A helical surface crowded with arginine and lysine poses a chemical problem for a binder. These long, flexible side chains are well solvated, so any contact must repay the cost of ordering them and displacing water. The target here is a sensor of an ECF-type sigma factor from Persicobacter, possibly a single domain of it, and the binder is a nanobody.

Target sequence: MKRQFITNSIKTIFVLMFCSTIQLSFAQGNNREKIHNYKVAYFTEQLDLSSQDAEVFWPVYNKMNKEAETLRRQMRRLVEDIKTGNYADKEEQGLQEVFELKTREVDIQKKYLSEMAEALDAGIALQVPILEAEFRRKLLKNAENRKRGGSRNK

Starting nanobody: DVQLVESGGGSVQAGGSLRLSCAASGRTGDIVDYAWFRQAPGKEREFVVAISANGGDTSYADSVKGRFTISVDNAKDTVYLQMNSLKPEDTAVYYCAALSFFVDFEEYEVYWGLGTQVTVSS

Backbone model:
Amino acid sequence: MKRQFITNSIKTIFVLMFCSTIQLSFAQGNNREKIHNYKVAYFTEQLDLSSQDAEVFWPVYNKMNKEAETLRRQMRRLVEDIKTGNYADKEEQGLQEVFELKTREVDIQKKYLSEMAEALDAGIALQVPILEAEFRRKLLKNAENRKRGGSRNK
Amino acid sequence: DVQLVESGGGSVQAGGSLRLSCAASGRTGDIVDYAWFRQAPGKEREFVVAISANGGDTSYADSVKGRFTISVDNAKDTVYLQMNSLKPEDTAVYYCAALSFFVDFEEYEVYWGLGTQVTVSS
Repeated sequence: MKRQFITNSIKTIFVLMFCSTIQLSFAQGNNREKIHNYKVAYFTEQLDLSSQDAEVFWPVYNKMNKEAETLRRQMRRLVEDIKTGNYADKEEQGLQEVFELKTREVDIQKKYLSEMAEALDAGIALQVPILEAEFRRKLLKNAENRKRGGSRNK
Repeated sequence: DVQLVESGGGSVQAGGSLRLSCAASGRTGDIVDYAWFRQAPGKEREFVVAISANGGDTSYADSVKGRFTISVDNAKDTVYLQMNSLKPEDTAVYYCAALSFFVDFEEYEVYWGLGTQVTVSS
């Protein structure tokens, strides 16, 4: 038995092994890979995911994020159309479309958090929104005032 | 890029109130969280408060709970910090921060303002 397994808890060993696999898959993006690996490590530890639970959790969580991404794109388009006056004289329709997109946001969360609850347990599913907010706060607390994102797009 | 501009800082006596504002401009549509940090002379920058961009979730440092309130006005892309019952210990430069998430790249970016001075005299 080598020392690399002794220096870490079982949870830490699983996280490191999982993170190593992800790093190999995303070797191109330094900052993106670091933040992604941090998220995986944080969620795995806080949810106390076994190796078996992680194999169920991550595919479901990733599907939820993928559907949420599509919805966020639609919301951005709607907001931009409203800001540029495309809903002038159609304010009531615009309001209904806002309601529809917000309803779909809730439906996505219900679908996948319910799937997590069935496949794993409700305690894990209940913690997901909490951990998402906490992860964002950790990124803010650890941030350095050195990254500008020097995009020419603006 | 996101630019953040703080305002509303100044001097006040202990027990007084101030309201800070932070106006965001640029690519604000990807902002997921706003926060306030502060840095007193000779100390490290410390977390004060954060709010999700949709306004639904807030987090306060213990030292400011019950005295400070964060809010967001997305129509103006502006976040506010209402500071009540101010103490000399609240004297610091207050920095606005924004966290953006770029879904297409699975990438987070943090943007900072230049800060606004708050001075609380006893």

All structures and binding changes described here are computed, and none is measured. Numbering runs sequentially along each chain, without an antibody numbering scheme. Each variant is made from, and compared with, the incumbent, the best design so far.

## Variant 1: D33H and S52N

Binder D33, in CDR1, lies against target R136 and L140 and forms a salt bridge with R136, which S52 in CDR2 only grazes. The variant is predicted to be a far looser binder than the incumbent. It has no reliable modelled pose. Losing the carboxylate is a plausible cause, though S52N may contribute.

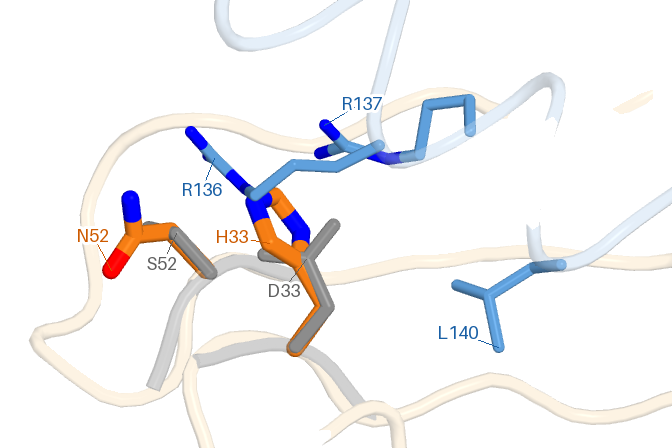
D33H and S52N are laid onto the earlier pose near target R136, R137 and L140, with old side chains gray, new ones orange and target residues blue. Here and below, any dashes link polar atoms that lie close in one sampled model; the discussion ignores those that don't recur across predictions.

## Variant 2: V103A

Binder V103, in CDR3, rests against target E69. With V103A, the binder is expected to bind much as before, and the incumbent stays. Alanine touches target N65 and E69, suggesting that valine's branches are dispensable in this pose.

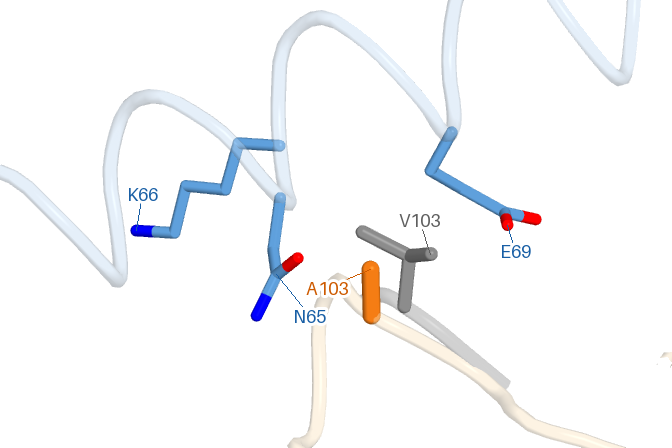
V103A is shown in the new pose beside target N65, K66 and E69.

## Variant 3: D104L

Binder D104, in CDR3, forms a salt bridge with target R73. The D104L variant performs far worse than the incumbent in the prediction, and its placement is uncertain. Leucine has a similar shape but no charge or hydrogen-bonding groups, so the polar carboxylate probably matters.

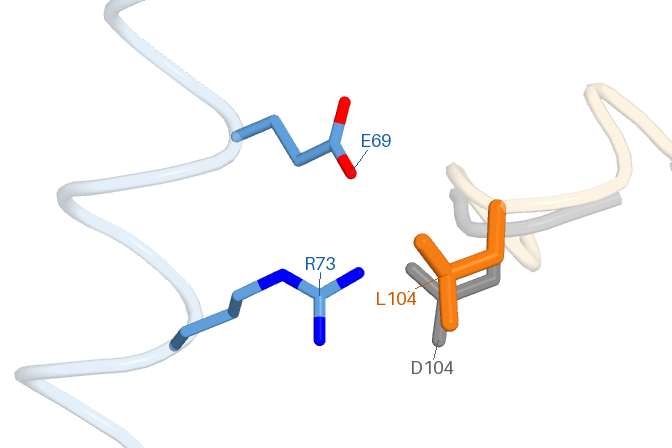
D104L is laid onto the earlier pose near target E69 and R73.

## Variant 4: G29D and D104N

Binder G29, in CDR1, brushes target R76, while D104 pairs with target R73. Predicted recognition of the target is poorer than in the incumbent, and no dependable pose emerges. Asparagine keeps polarity without charge, which again hints at a need for an anion, although G29D could also be responsible.

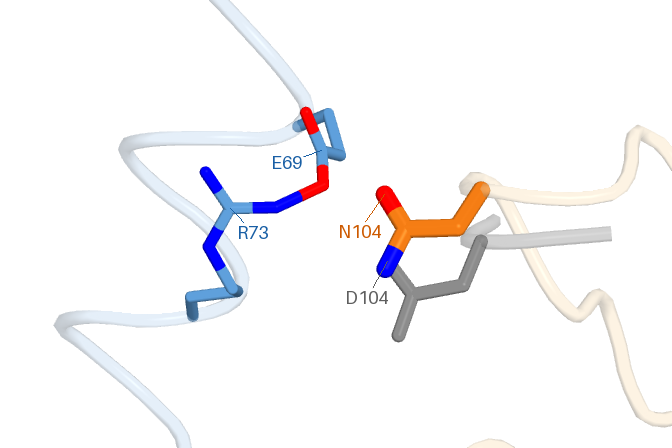
D104N is shown with target E69 and R73.

## Variant 5: D33G and V103W

These substitutions replace binder D33, the partner of target R136, and V103, which lies on target E69. The model expects greatly diminished binding and cannot place the binder with confidence. Glycine removes a salt bridge and tryptophan may crowd the helix, but their effects cannot be separated.

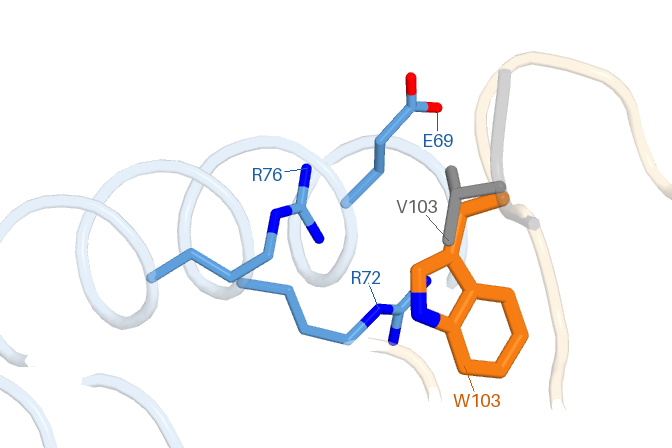
V103W is laid onto the earlier pose near target E69, R72 and R76.

## Variant 6: G29A and V110T

Binder G29 is at the fringe of target R76, and V110 in CDR3 sits on target A143. The variant is predicted to be about as tight a binder as the incumbent, which is retained. A29 now leans on R76, while T110 only skims target L140 and A143. Either both changes matter little or they offset each other.

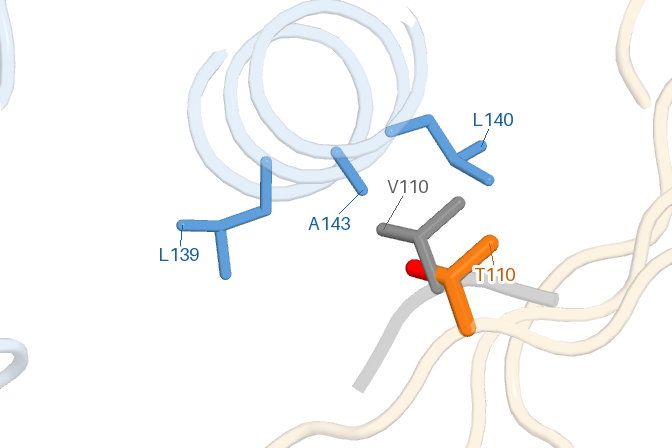
V110T is shown beside target L139, L140 and A143.

## Variant 7: Y108R

Binder Y108, in CDR3, lies against target I35, F135 and L139. With Y108R, the binder is expected to bind far less avidly, and its pose is unresolved. Arginine probably fails to replace the ring on this hydrophobic patch, and it adds positive charge near an already basic surface.

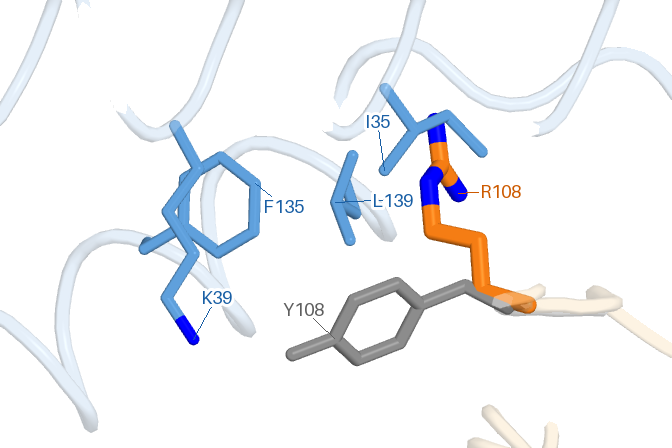
Y108R is laid onto the earlier pose near target I35, K39, F135 and L139.

## Variant 8: R27Q and E109A

Neither binder R27 in CDR1 nor E109 in CDR3 makes a persistent contact with the target. The variant performs worse than the incumbent in the prediction and lacks a reliable pose. The contacts do not explain this loss.

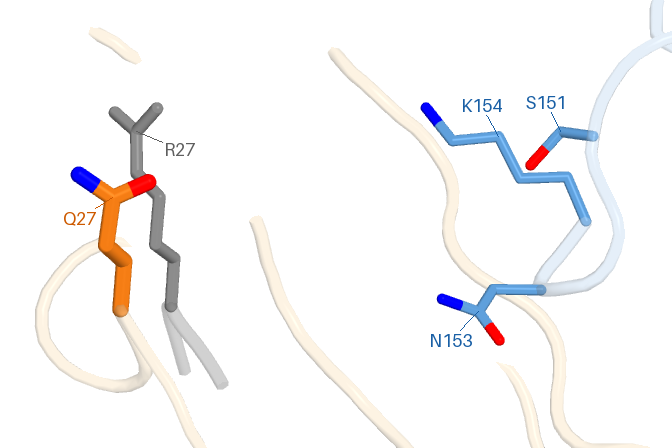
R27Q is shown with target S151, N153 and K154.

## Variant 9: D30E and D33Q

In CDR1, binder D30 forms a salt bridge with target R76, as D33 does with target R136. Predicted recognition is far poorer than in the incumbent, with no trustworthy pose. Neutralizing position 33 is a likely cause, though the longer glutamate at 30 may also fit badly.

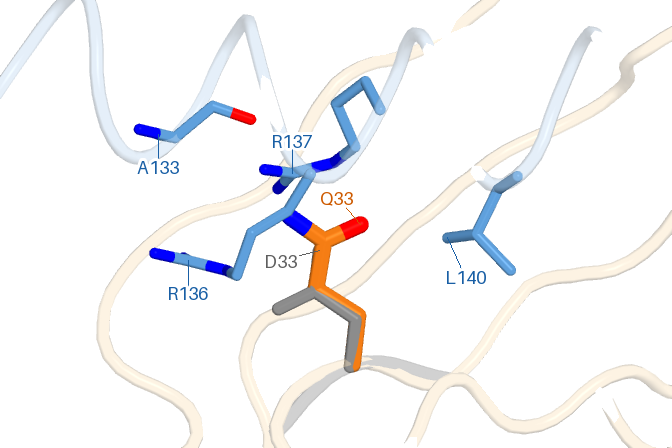
D33Q is laid onto the earlier pose near target A133, R136, R137 and L140.

## Variant 10: A50V

Binder A50, in CDR2, lightly touches target R137 and L140. Given A50V, the model expects sharply diminished binding and finds no convincing placement. A light contact need not mean spare room: the branched valine may obstruct the target's approach or disturb neighbouring binder residues.

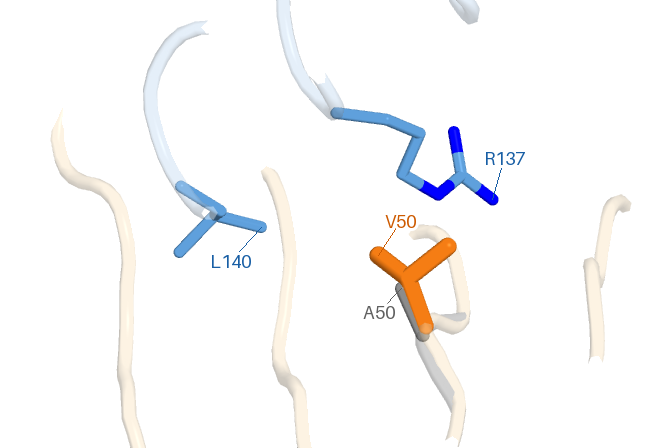
A50V is laid onto the earlier pose near target R137 and L140.

## Variant 11: R27Y and D33S

Binder R27 has no lasting target contact, whereas D33 engages target R136 and L140. The variant is predicted to be a far looser binder, again of uncertain pose. Histidine, glycine, glutamine and serine at 33 all accompany large losses. This points to the aspartate, although none of these substitutions is tested alone.

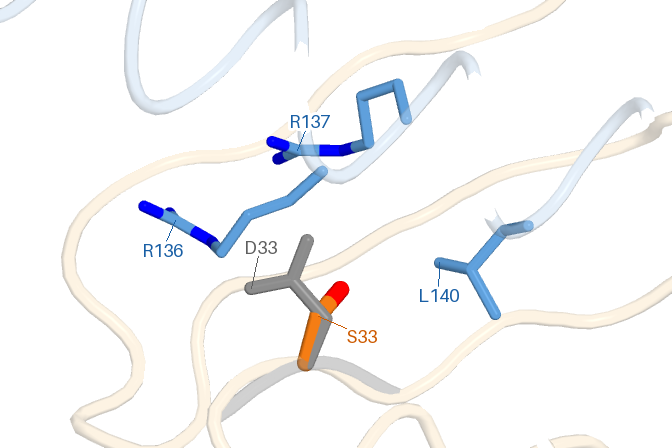
D33S is laid onto the earlier pose near target R136, R137 and L140.

## Variant 12: G29Y

Binder G29 has no side chain and scarcely reaches target R76. With G29Y, the binder is expected to bind more avidly, and it becomes the incumbent. Tyrosine covers target M75, R76 and V79, where a broad ring plausibly buries nonpolar surface that smaller residues cannot reach.

The pose also shifts. Binder V103 gains target R72 and D104 pairs with R76, while Y108 leaves target F135 and binder R27 comes close to the like-charged R76.

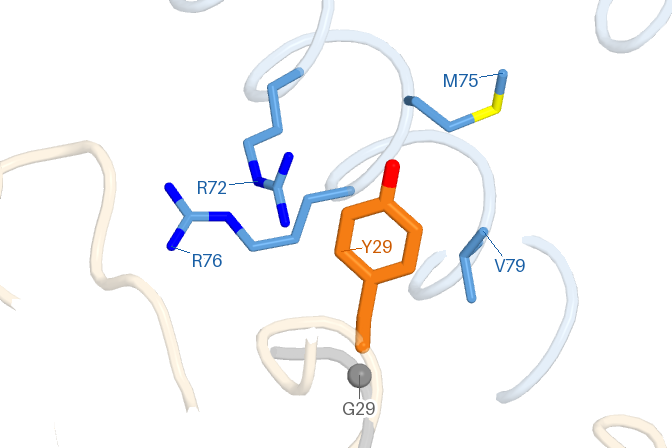
G29Y is shown with target R72, M75, R76 and V79.

## Variant 13: Y29D and V103G

Binder Y29 spans target M75, R76 and V79, and V103 now rests on target E69, R72 and R73. The variant performs worse than the incumbent in the prediction. D29 keeps only R76, G103 just grazes E69, and in the shifted pose binder D104 loses its bridge to R76. Reduced packing at either position could explain the loss, and a new acid beside an arginine does not make up for it.

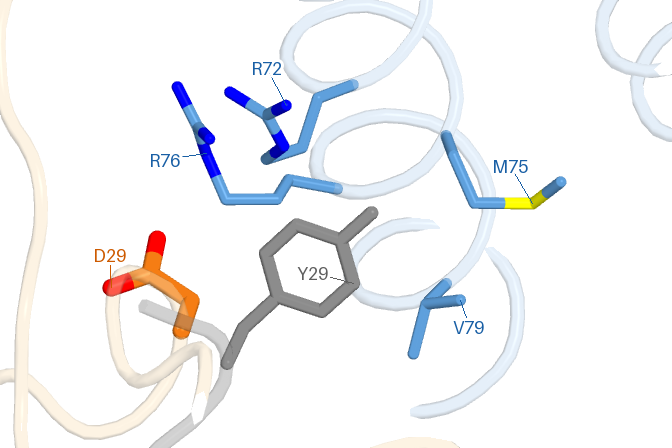
Y29D is shown with target R72, M75, R76 and V79.

## Variant 14: F101M and F105Y

In CDR3, binder F101 lies on target R72, and F105 has only a glancing contact with target R32. Predicted recognition improves, making this variant the incumbent. The pose shifts so that M101 meets target R136 and Y105 takes over R72. Binder V103 gains a backbone hydrogen bond to R72, while D104 trades its bridge to target R76 for one to R32, despite nearing the acidic target E69. The gain may come from this reseating of the loop, and neither substitution can be credited alone.

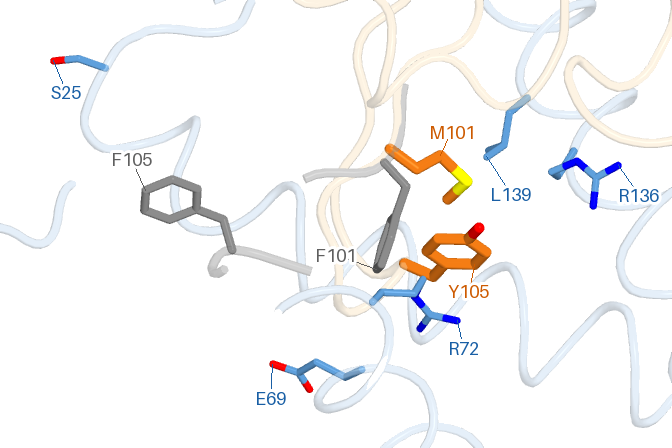
F101M and F105Y are shown with target E69, R72, R136 and L139.

## Variant 15: E107D and Y108F

Binder E107, in CDR3, forms a salt bridge with target R32. Y108 rests on target I35 and L139 and hydrogen-bonds to target R146. Given both substitutions, the model expects diminished binding. F108 keeps the hydrophobic contacts but loses the hydrogen bond, D107 has no stable partner, and binder D33, F37 and V103 each lose some packing. The missing hydroxyl, the shorter acid or their combination may be responsible.

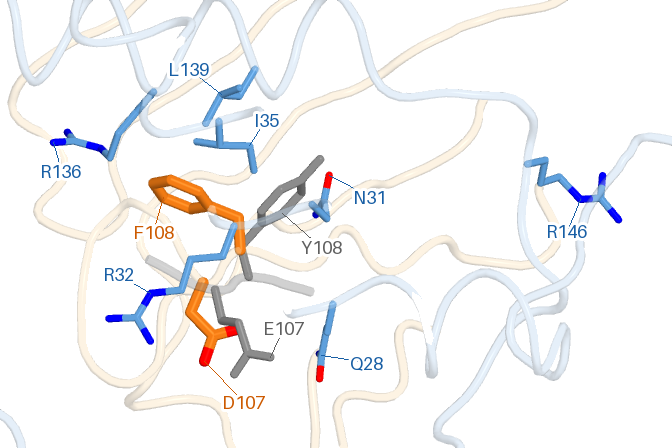
Y108F and E107D are shown with target R32, I35, L139 and R146.

## Variant 16: S100A and E107D

Binder S100, in CDR3, makes no regular target contact, while E107 pairs with target R32. The variant is predicted to be a tighter binder and becomes the incumbent. D107 keeps the bridge and also touches target I35. Binder M101 gains target L139, and D104 gains a backbone hydrogen bond to target N65. A100 still has no steady contact, so any effect it has is probably through loop shape. E107D accompanies both a loss and a gain, suggesting that its value depends on its neighbours.

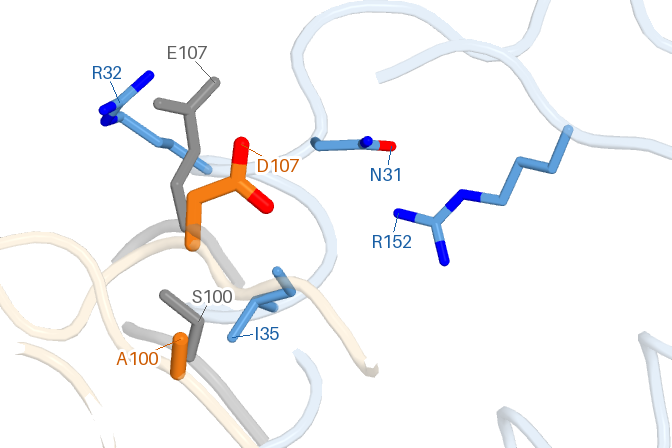
E107D and S100A are shown with target N31, R32 and I35.

## Variant 17: Y105F and D107E

Binder Y105 lies on target R72, and D107 engages target R32 and I35. With both reverted, the binder is expected to bind far less avidly. E107 keeps the salt bridge but not I35, and F105 only brushes target R32 and N65. As the pose shifts, binder V103 loses R72 and D104 loses its hydrogen bond to N65. Since E107 is compatible with the gain in variant 14, the tyrosine hydroxyl is the likelier missing element, though this is not isolated.

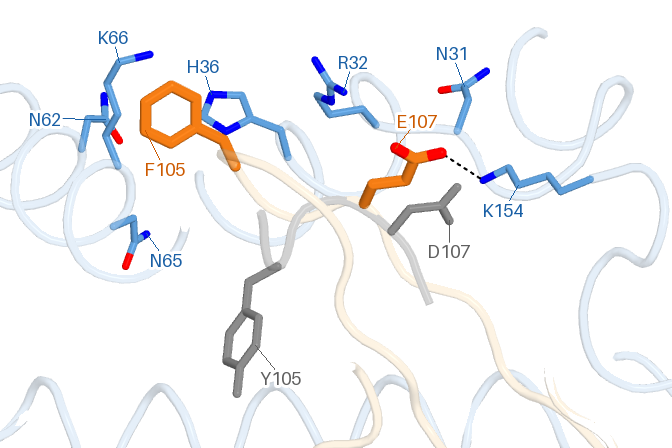
D107E and Y105F are shown with target N31, R32, H36 and N65.

## What the target asks of a binder

The best design overall is variant 16, carrying G29Y, S100A, F101M, F105Y and E107D. It is predicted to bind far better than the starting nanobody, with moderate confidence in the modelled interface.

Final nanobody: DVQLVESGGGSVQAGGSLRLSCAASGRTYDIVDYAWFRQAPGKEREFVVAISANGGDTSYADSVKGRFTISVDNAKDTVYLQMNSLKPEDTAVYYCAALAMFVDYEDYEVYWGLGTQVTVSS

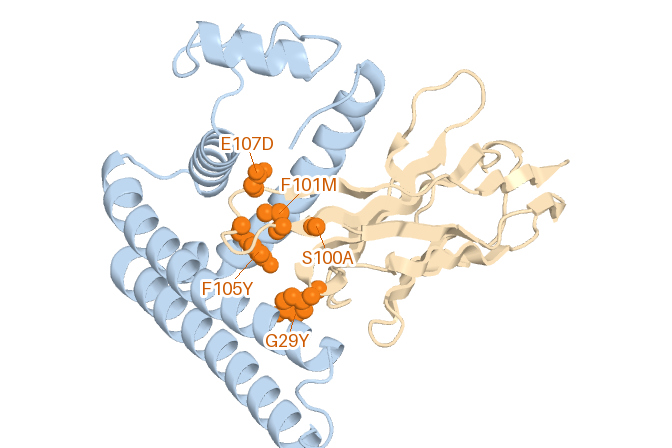
The final complex shows the target in pale blue, the binder in pale orange and the side chains that differ from the start as orange spheres.

The predictions favor carboxylates placed against the target's arginines, with the strongest evidence for binder D104, which ends up paired with R32, and D33, paired with R136 and R137. Binder D30, D57 and D107 add bridges to target R76, R137 and R32, respectively.

They also favor tyrosines on the helices: binder Y29 over target M75, R76 and V79, Y108 on I35 and L139 with a hydrogen bond to R146, and probably Y105 on R72. Binder L99, M101 and V110 supply nonpolar contact around target L139 and L140.

The predictions argue against neutralizing binder positions 33 or 104, placing arginine at 108, or enlarging A50 to valine. Extra negative charge is no general remedy, since both variants with aspartate at 29 fare worse. This basic surface appears to prefer well-placed acids supported by aromatic packing.